# Tuning an antibody against a FeoC domain protein

The target is an HTH-type FeoC domain-containing transcriptional regulator from Legionellaceae.

Target sequence: MLLALRDFIQRHQVVSTEQLGREFRIALDALEPILAIWINKGSIRQAQDKKGCGTTCRSCRPQRIVYYEWCGE

Starting antibody Fv, with heavy (HC) and light (LC) chains each numbered sequentially: VH: EVQLVESGGGLIQPGGSLRLSCAASGLTVSYYVMSWVRQAPGKGLEWVSVLINDGNAYYAGSVKGRFTISRDNSKNTLYLQMNSLRAEDTAVYYCARRMSISKLDVWGQGTTVTVSS VL: DIQMTQSPSSLSASVGDRVTITCRASQSIKKYLNWYQQKPGKAPKLLIYAASKLQSGVPSRFSGSGSGTDFTLTISSLQPEDFATYYCQQGEIISDYTFGPGTKVDIK

Modelled complex:
């Protein structure tokens, strides 16, 4: 699963957590630790957007989109 | 060979509508983030719209509410529906593939839209 | 919004000259800056991405450097085919990205 997630993000270049959840049939809370491994290695980053809503915000509006993008070589 | 070909440009009066098409070959449009970039005569490049491969769309403030980006996966074609056109929308419109970090690595040849009374 | 500026707006140089073009962002964009070349009547072509990485098929005389807010495109030995306008573009924000105003390079 760890390598398959990396390869999927490398292939698509930009993905959302909802897209990943659908592709791998995994709950979002199970995806986050796997994504963190690749983020810590520098292969993936959480894409920046204009809204700036922090990860601790429990009342964030539904329009907040979380995207990850490939940064590796 | 990867290729993007835009069409549907032309002369239109202010307030009119046009739909631009971007036919792709050698790449699958639903697989990638696709975008529209325009260039007014004698001016620089201006980002217009992006369609994320999950179906979400984003727009420059100058076109939001008037323009709609979409795709037809069966035709492997990206669209830009332009409504309520204004003189300032006059430009060459390019279709481009957006890769990570917003690099635009494949561009079409452009199609010209002229909005004039 | 991130604003991008470029300097100079235009320049003239001879074949063989070293040419340097600068780009400045209004806030840090880390290394997420791209450079494009556009010849008259043609679509832009990607040259450099992530500030310093050369796109496949681009001649090695092109190089990029910088991070944060200040970036440089260098052409080490100007060739006749390098007559073009050069644009920088920020890639930090996925849902909104801005091009610089361009630098026109004329060959004497």
């Amino acid at each position: 699963m760890l390598l398959a997630l990396r390869d999927f993000i490398q292939r698509h270049q930009v993905v959302s957590t909802e897209q990943l959840g659908r592709e791998f049939r995994i709950a979002l809370d199970a995806l986050e630790p796997i994504l963190a491994i690749w983020i810590n290695k520098g292969s993936i980053r959480q894409a920046q957007d204009k809204k700036g809503c922090g990860t601790t915000c429990r009342s964030c509006r539904p329009q907040r989109i979380v995207y990850y993008e490939w940064c590796g070589e | 060979e990867v290729q993007l070909v835009e069409s549907g440009g032309g002369l239109i009066q202010p307030g009119g509508s046009l739909r631009l098409s971007c036919a792709a070959s050698g790449l699958t449009v639903s697989y990638y983030v696709m975008s529209w970039v325009r260039q007014a005569p004698g001016k620089g490049l201006e980002w217009v719209s992006v369609l994320i491969n999950d179906g979400n769309a984003y727009y420059a403030g100058s076109v939001k509410g008037r323009f709609t980006i979409s795709r037809d996966n069966s035709k492997n074609t990206l669209y830009l529906q332009m409504n309520s056109l204004r003189a300032e929308d006059t430009a060459v419109y390019y279709c481009a593939r957006r890769m990570s970090i917003s690099k635009l690595d494949v561009w079409g040849q452009g199609t010209t839209v002229t909005v004039s009374s | 919004d991130i604003q991008m500026t470029q300097s100079p707006s235009s320049l003239s140089a001879s074949v063989g000259d070293r040419v340097t073009i600068t780009c400045r962002a209004s806030q840090s964009i880390k290394k997420y800056l791209n450079w494009y070349q556009q010849k008259p009547g043609k679509a832009p072509k990607l040259l450099i991405y992530a500030a310093s990485k050369l796109q496949s098929g681009v001649p090695s005389r092109f190089s990029g450097s910088g991070s944060g807010t200040d970036f440089t495109l260098t052409i080490s030995s100007l060739q006749p085919e390098d007559f073009a306008t050069y644009y920088c573009q920020q890639g930090e924000i996925i849902s909104d990205y801005t091009f610089g105003p361009g630098t026109k390079v004329d060959i004497k």

All structures and binding effects here are model predictions, so experiments might disagree.

## Candidate 1

Is aspartate in place of HC Tyr31 bad news for binding? No, the prediction is neutral. In CDR-H1, the tyrosine lies against target His12 and makes a backbone hydrogen bond to it, whereas aspartate only grazes it. That contact seems dispensable, but we keep the starting design.

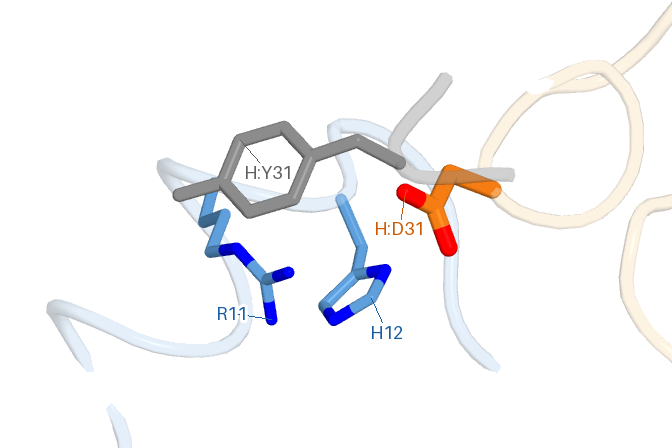
Aspartate in place of HC Tyr31 near target Arg11 and His12, with the old side chain gray, the new one orange and target residues blue. The close-ups each come from a single predicted structure, whose polar contacts are dashed; only those that persist from model to model count as bonds in the text.

## Candidate 2

What does methionine in place of HC Ile52 do? It enhances predicted binding, giving the best design so far. Both CDR-H2 side chains rest against target Tyr67, but neighboring HC Asp54 now reaches target Ser16 and Gln19, despite nearing the like-charged Glu18. Flexible methionine may let the loop settle closer.

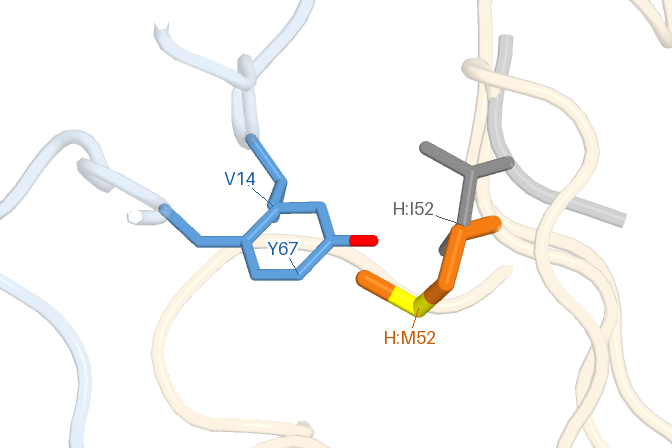
Methionine in place of HC Ile52, with target Val14 and Tyr67.

## Candidate 3

Does binding improve with valine in place of HC Met52, glutamine in place of HC Met99 and alanine in place of LC Tyr32? No, it is predicted to worsen. The original residues cover target Tyr67, Gln13 and Arg45, respectively. Smaller or more polar replacements may weaken that packing, but the complex is too uncertain to tell.

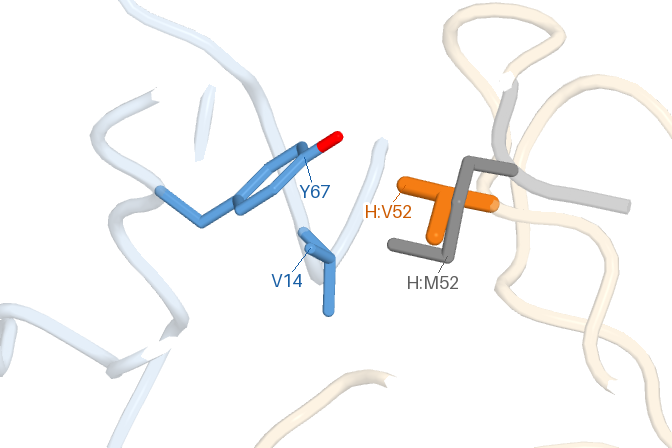
Valine in place of HC Met52, with target Val14 and Tyr67.

## Candidate 4

What would you expect from glycine in place of HC Ser100? Expect stronger binding, and we carry this mutation forward. In CDR-H3, serine hydrogen-bonds to target Gln13 and the Trp70 backbone. Glycine offers just a backbone bond to Gln13, and LC Asp96 loses its salt bridge to target Lys50. The contacts hardly explain the gain, though glycine may ease a tight fit.

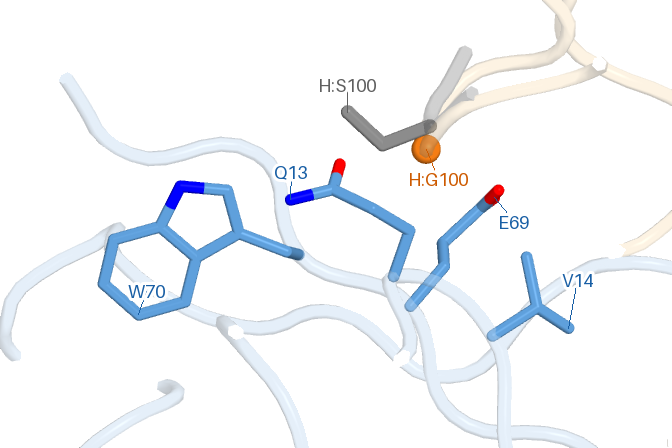
Glycine in place of HC Ser100, with target Gln13, Val14, Glu69 and Trp70.

## Candidate 5

Is binding preserved, improved or reduced with glycine in place of HC Asn53, leucine in place of HC Ile101 and leucine in place of LC Glu92? Improved, the model predicts, and all three stay.

HC Leu101 keeps the backbone bond to target Glu69 and adds packing against Cys71. LC Leu92 gives up a salt bridge to target Arg45 but retains its backbone bond there. HC Gly53 loses a bond to the target's Val14 backbone, while HC Asp54 gains one to Ser16. This candidate alone cannot apportion the credit.

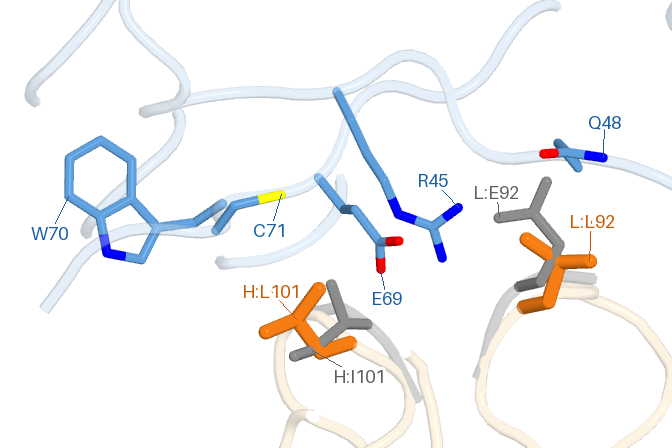
Leucines in place of HC Ile101 and LC Glu92, with target Arg45, Gln48, Glu69 and Cys71.

## Candidate 6

Does glycine in place of LC Lys30 spell trouble? No, predicted binding holds level. This CDR-L1 lysine only brushes target Gln48, and glycine makes no lasting contact, so there is probably little to lose. Lysine stays.

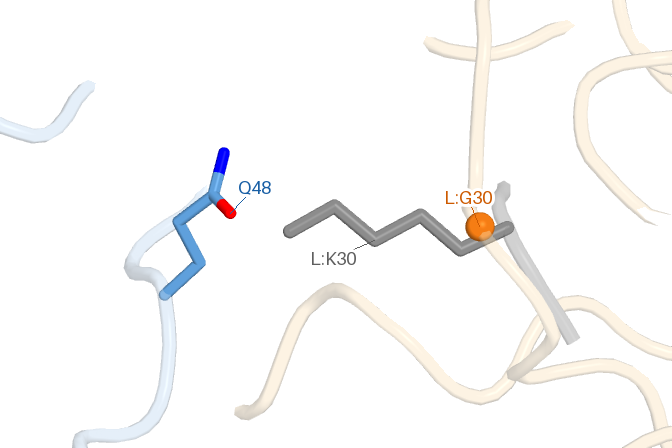
Glycine in place of LC Lys30, with target Gln48.

## Candidate 7

How does isoleucine in place of HC Asn56 affect binding? It leaves the prediction about unchanged. A hydrogen bond to target Tyr67 gives way to hydrophobic contact with Ile65, apparently an even trade. We keep asparagine.

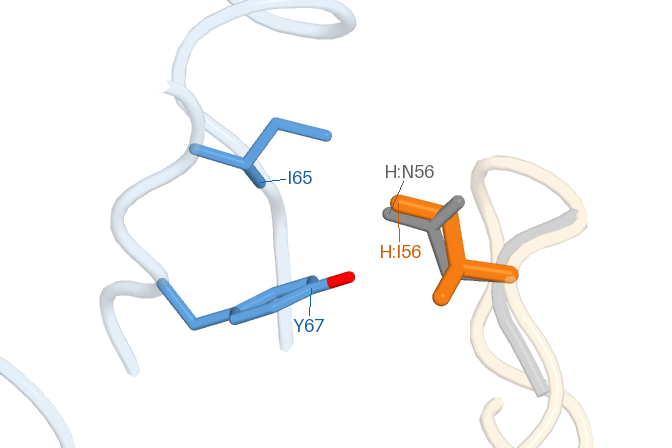
Isoleucine in place of HC Asn56, with target Ile65 and Tyr67.

## Candidate 8

Do leucine in place of HC Tyr32, histidine in place of HC Gly100 and glutamine in place of LC Asp96 improve binding? No, predicted binding is far worse. Histidine adds contacts with target Gln13 and Trp70, and LC Gln96 still meets Lys50. But HC Leu32 loses tyrosine's packing on Gln13, and HC Tyr31 loses its bond to target His12. Histidine's bulk may displace its neighbors, though any of the three could be responsible.

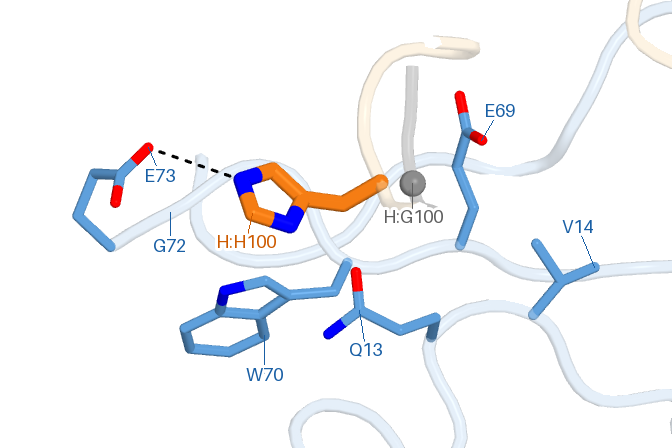
Histidine in place of HC Gly100, with target Gln13, Glu69 and Trp70.

## Candidate 9

What should we expect from aspartate in place of HC Gly100, alanine in place of LC Gly91 and phenylalanine in place of LC Ser95? Expect much weaker binding. The original residues hydrogen-bond to target Gln13, Arg45 and Asp49, respectively. Every replacement is larger, so crowding is plausible, but the model cannot place this antibody reliably.

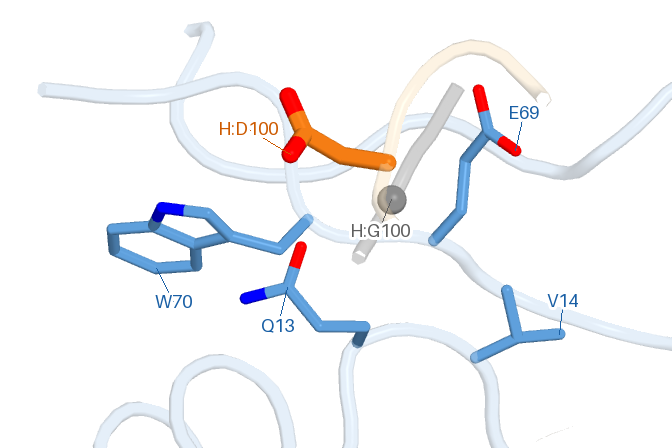
Aspartate in place of HC Gly100, with target Gln13, Glu69 and Trp70.

## Candidate 10

Is binding preserved, improved or reduced by tyrosine in place of LC Asp96? Preserved, in the prediction, and aspartate stays. Either CDR-L3 residue lies against target Lys50, so negative charge seems optional here. HC Arg98 loses both its salt bridge to target Glu69 and its proximity to the positive Arg45, changes that may cancel.

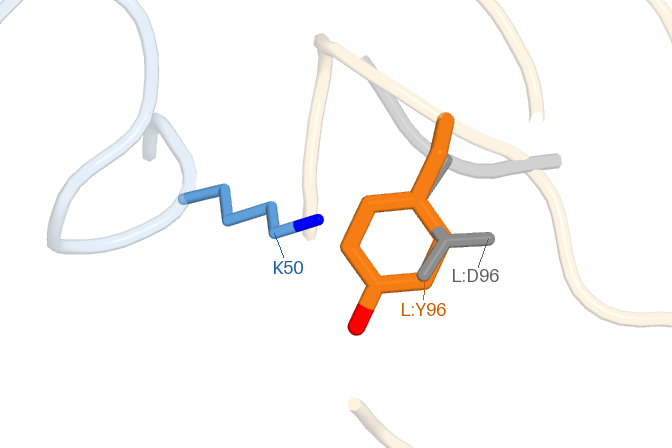
Tyrosine in place of LC Asp96, with target Lys50.

## Candidate 11

Is it bad news to put serine in place of HC Arg98, glycine in place of LC Leu92 and glutamate in place of LC Ser95? No, the prediction is neutral, and none is adopted. HC Ser98 sheds arginine's attraction and repulsion alike, while LC Gly92 loosens its hold on target Arg45 and Gln48. LC Glu95 trades a bond to target Asp49 for one to the Lys50 backbone, with like charges now close. A new bond from HC Tyr58 to target Tyr67 may offset the losses.

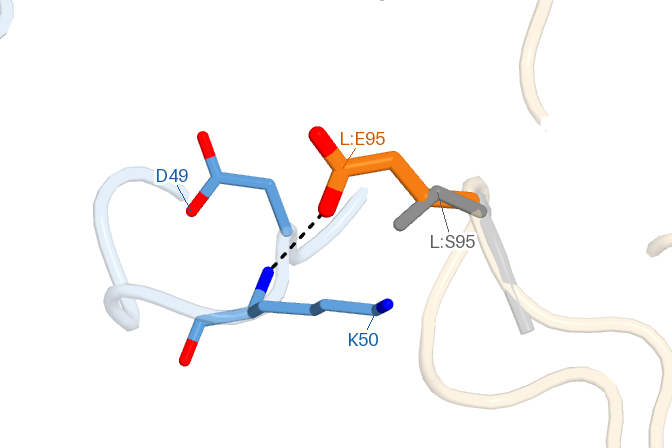
Glutamate in place of LC Ser95, with target Asp49 and Lys50.

## Candidate 12

What happens with phenylalanine in place of HC Tyr32, asparagine in place of HC Asp54 and tyrosine in place of HC Leu101? Predicted binding is greatly impaired. Phenylalanine still meets target Gln13, asparagine turns repulsion from Glu18 into a hydrogen bond, and tyrosine adds a bond to the Cys71 backbone. Bonds to target Ser16 and Asp49 disappear, but the contacts do not readily explain so large a drop.

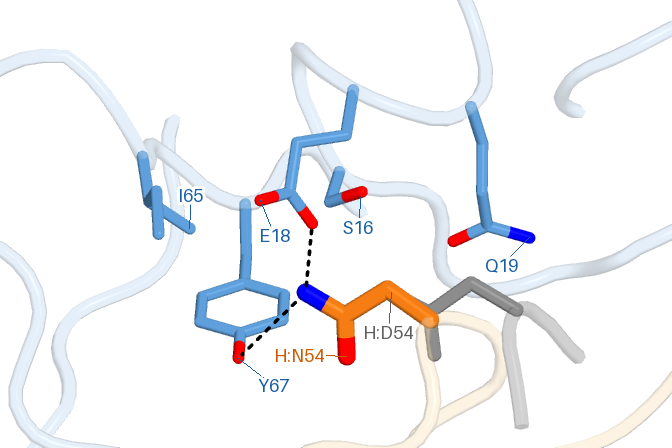
Asparagine in place of HC Asp54, with target Ser16, Glu18, Gln19 and Tyr67.

## Candidate 13

Does isoleucine in place of HC Leu101 improve binding? No, it makes predicted binding worse. The backbone bond to target Glu69 survives, but packing against Cys71 goes, as do LC bonds to target Asp49 and Lys50. This lone reversal supports leucine's contribution to candidate 5. Branching farther from the backbone probably helps it reach Cys71.

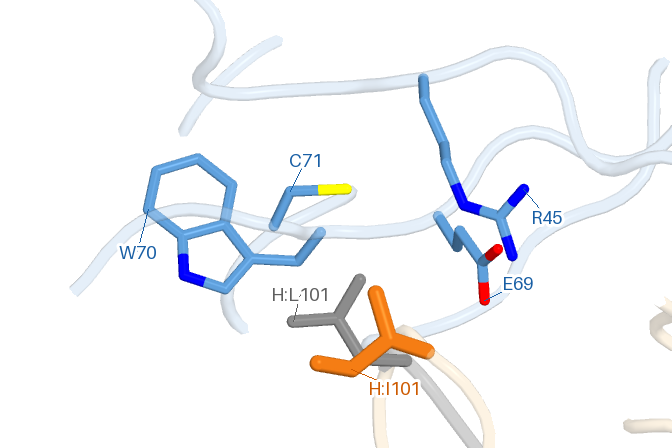
Isoleucine in place of HC Leu101, with target Glu69, Trp70 and Cys71.

## Candidate 14

What would you expect from phenylalanine in place of HC Arg98, glycine in place of HC Met99 and phenylalanine in place of HC Leu104? Much weaker binding is predicted. HC Phe98 swaps the salt bridge to target Glu69 for contact with Val14, and HC Gly99 loses methionine's packing on Gln13. Neither residue at HC 104 steadily touches the target. Together, the mutations may distort CDR-H3.

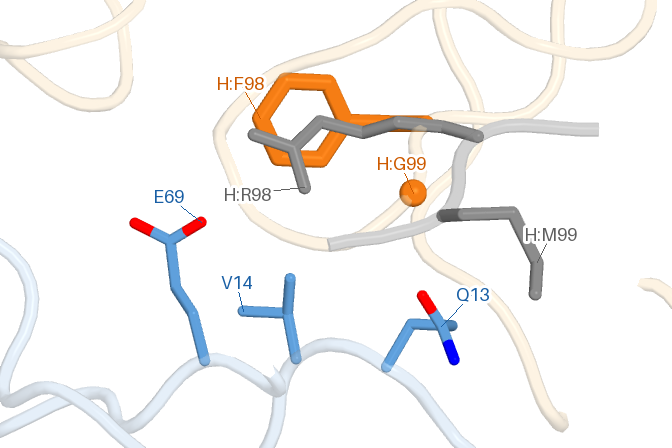
Phenylalanine in place of HC Arg98 and glycine in place of HC Met99, with target Gln13, Val14 and Glu69.

## Candidate 15

Is binding preserved, improved or reduced with proline in place of HC Gly53, alanine in place of HC Gly100 and histidine in place of LC Tyr32? Reduced, the model says. Proline only skims the target, alanine adds contact with target Gln13 and Trp70, and histidine still lies against Arg45. No clear culprit emerges, though losing two glycines may restrict the loops.

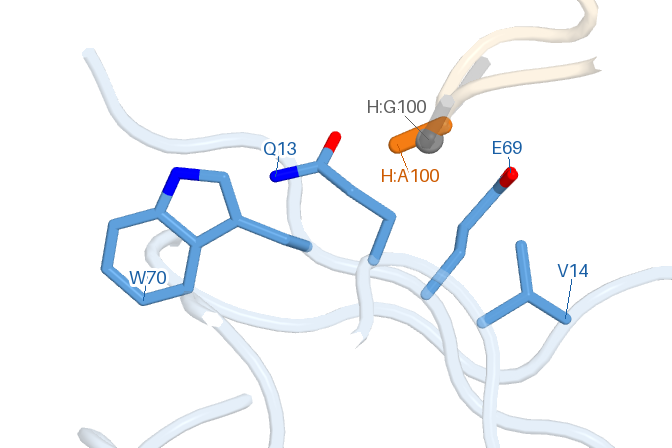
Alanine in place of HC Gly100, with target Gln13 and Trp70.

## Candidate 16

Is there harm in aspartate in place of HC Gly53, leucine in place of HC Met99 and asparagine in place of LC Leu92? Yes, predicted binding suffers badly. Aspartate bonds to target Ser16, but HC Asp54 loses its hold on Ser16 and Gln19, suggesting that the neighbors compete. Leucine still meets target Gln13, while asparagine largely lets go of Arg45 and Gln48. The separate effects remain unresolved.

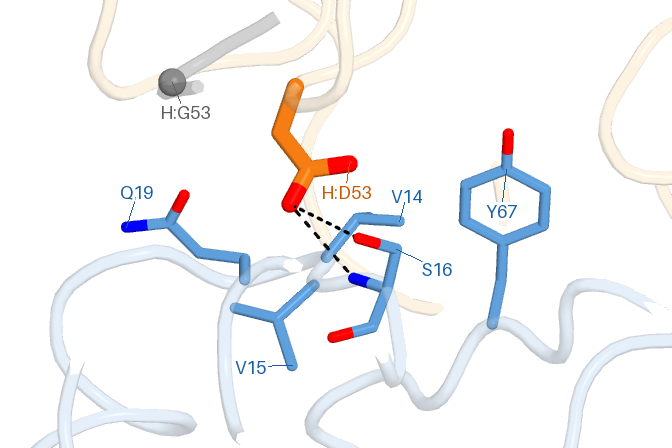
Aspartate in place of HC Gly53, with target Val15, Ser16 and Gln19.

## Candidate 17

What do aspartate in place of HC Tyr31, alanine in place of HC Val33 and methionine in place of HC Arg98 do? They enhance predicted binding, and all are kept. Aspartate now preserves both contacts with target His12, while alanine gives up packing on Val14. Methionine forfeits the salt bridge to target Glu69 but removes the repulsion from Arg45. That relief may help, although candidates 11 and 14 also remove arginine without a gain, so the credit belongs to the combination.

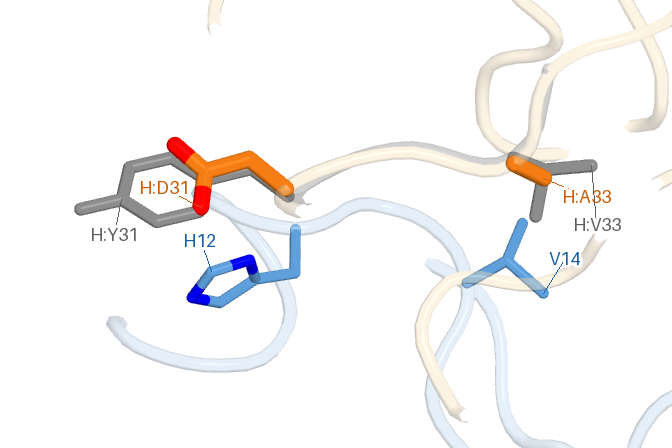
Aspartate in place of HC Tyr31 and alanine in place of HC Val33, with target His12 and Val14.

## What this target wants

Candidate 17 is the best overall, with a confidently modelled interface and predicted binding far better than at the start.

Final sequence: VH: EVQLVESGGGLIQPGGSLRLSCAASGLTVSDYAMSWVRQAPGKGLEWVSVLMGDGNAYYAGSVKGRFTISRDNSKNTLYLQMNSLRAEDTAVYYCARMMGLSKLDVWGQGTTVTVSS VL: DIQMTQSPSSLSASVGDRVTITCRASQSIKKYLNWYQQKPGKAPKLLIYAASKLQSGVPSRFSGSGSGTDFTLTISSLQPEDFATYYCQQGLIISDYTFGPGTKVDIK

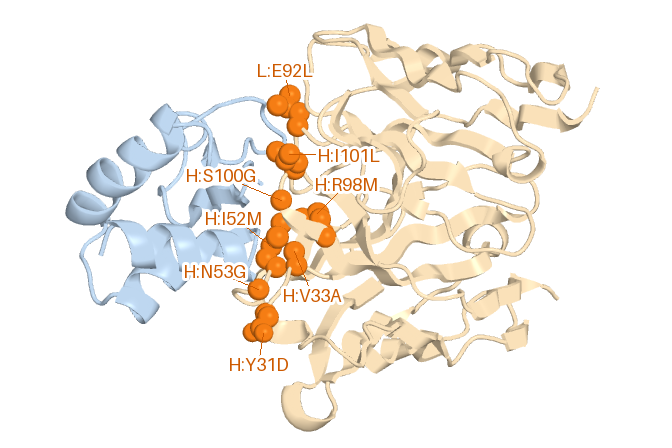
The final complex, with the target pale blue, the antibody pale orange and side chains that differ from the start as orange spheres.

The predictions favor flexible methionine at HC 52 against target Tyr67, with HC Asp54, Asn56 and Tyr58 supplying hydrogen bonds around that ring. In CDR-H3, they favor methionine at 99 against target Gln13, glycine at 100, and leucine at 101 reaching Cys71. LC Tyr32 covers target Arg45, while CDR-L3 holds Arg45 and Gln48 through backbone bonds and hydrophobic packing, and Asp96 pairs with Lys50.

The predictions argue against isoleucine at HC 52 or 101, and against enlarging HC Gly100, although only serine is compared with it in isolation. Combinations that replace HC Met99, HC Gly53 or either chain's Tyr32 also fare poorly. Overall, the model seems to reward fit more than added hydrogen bonds or salt bridges.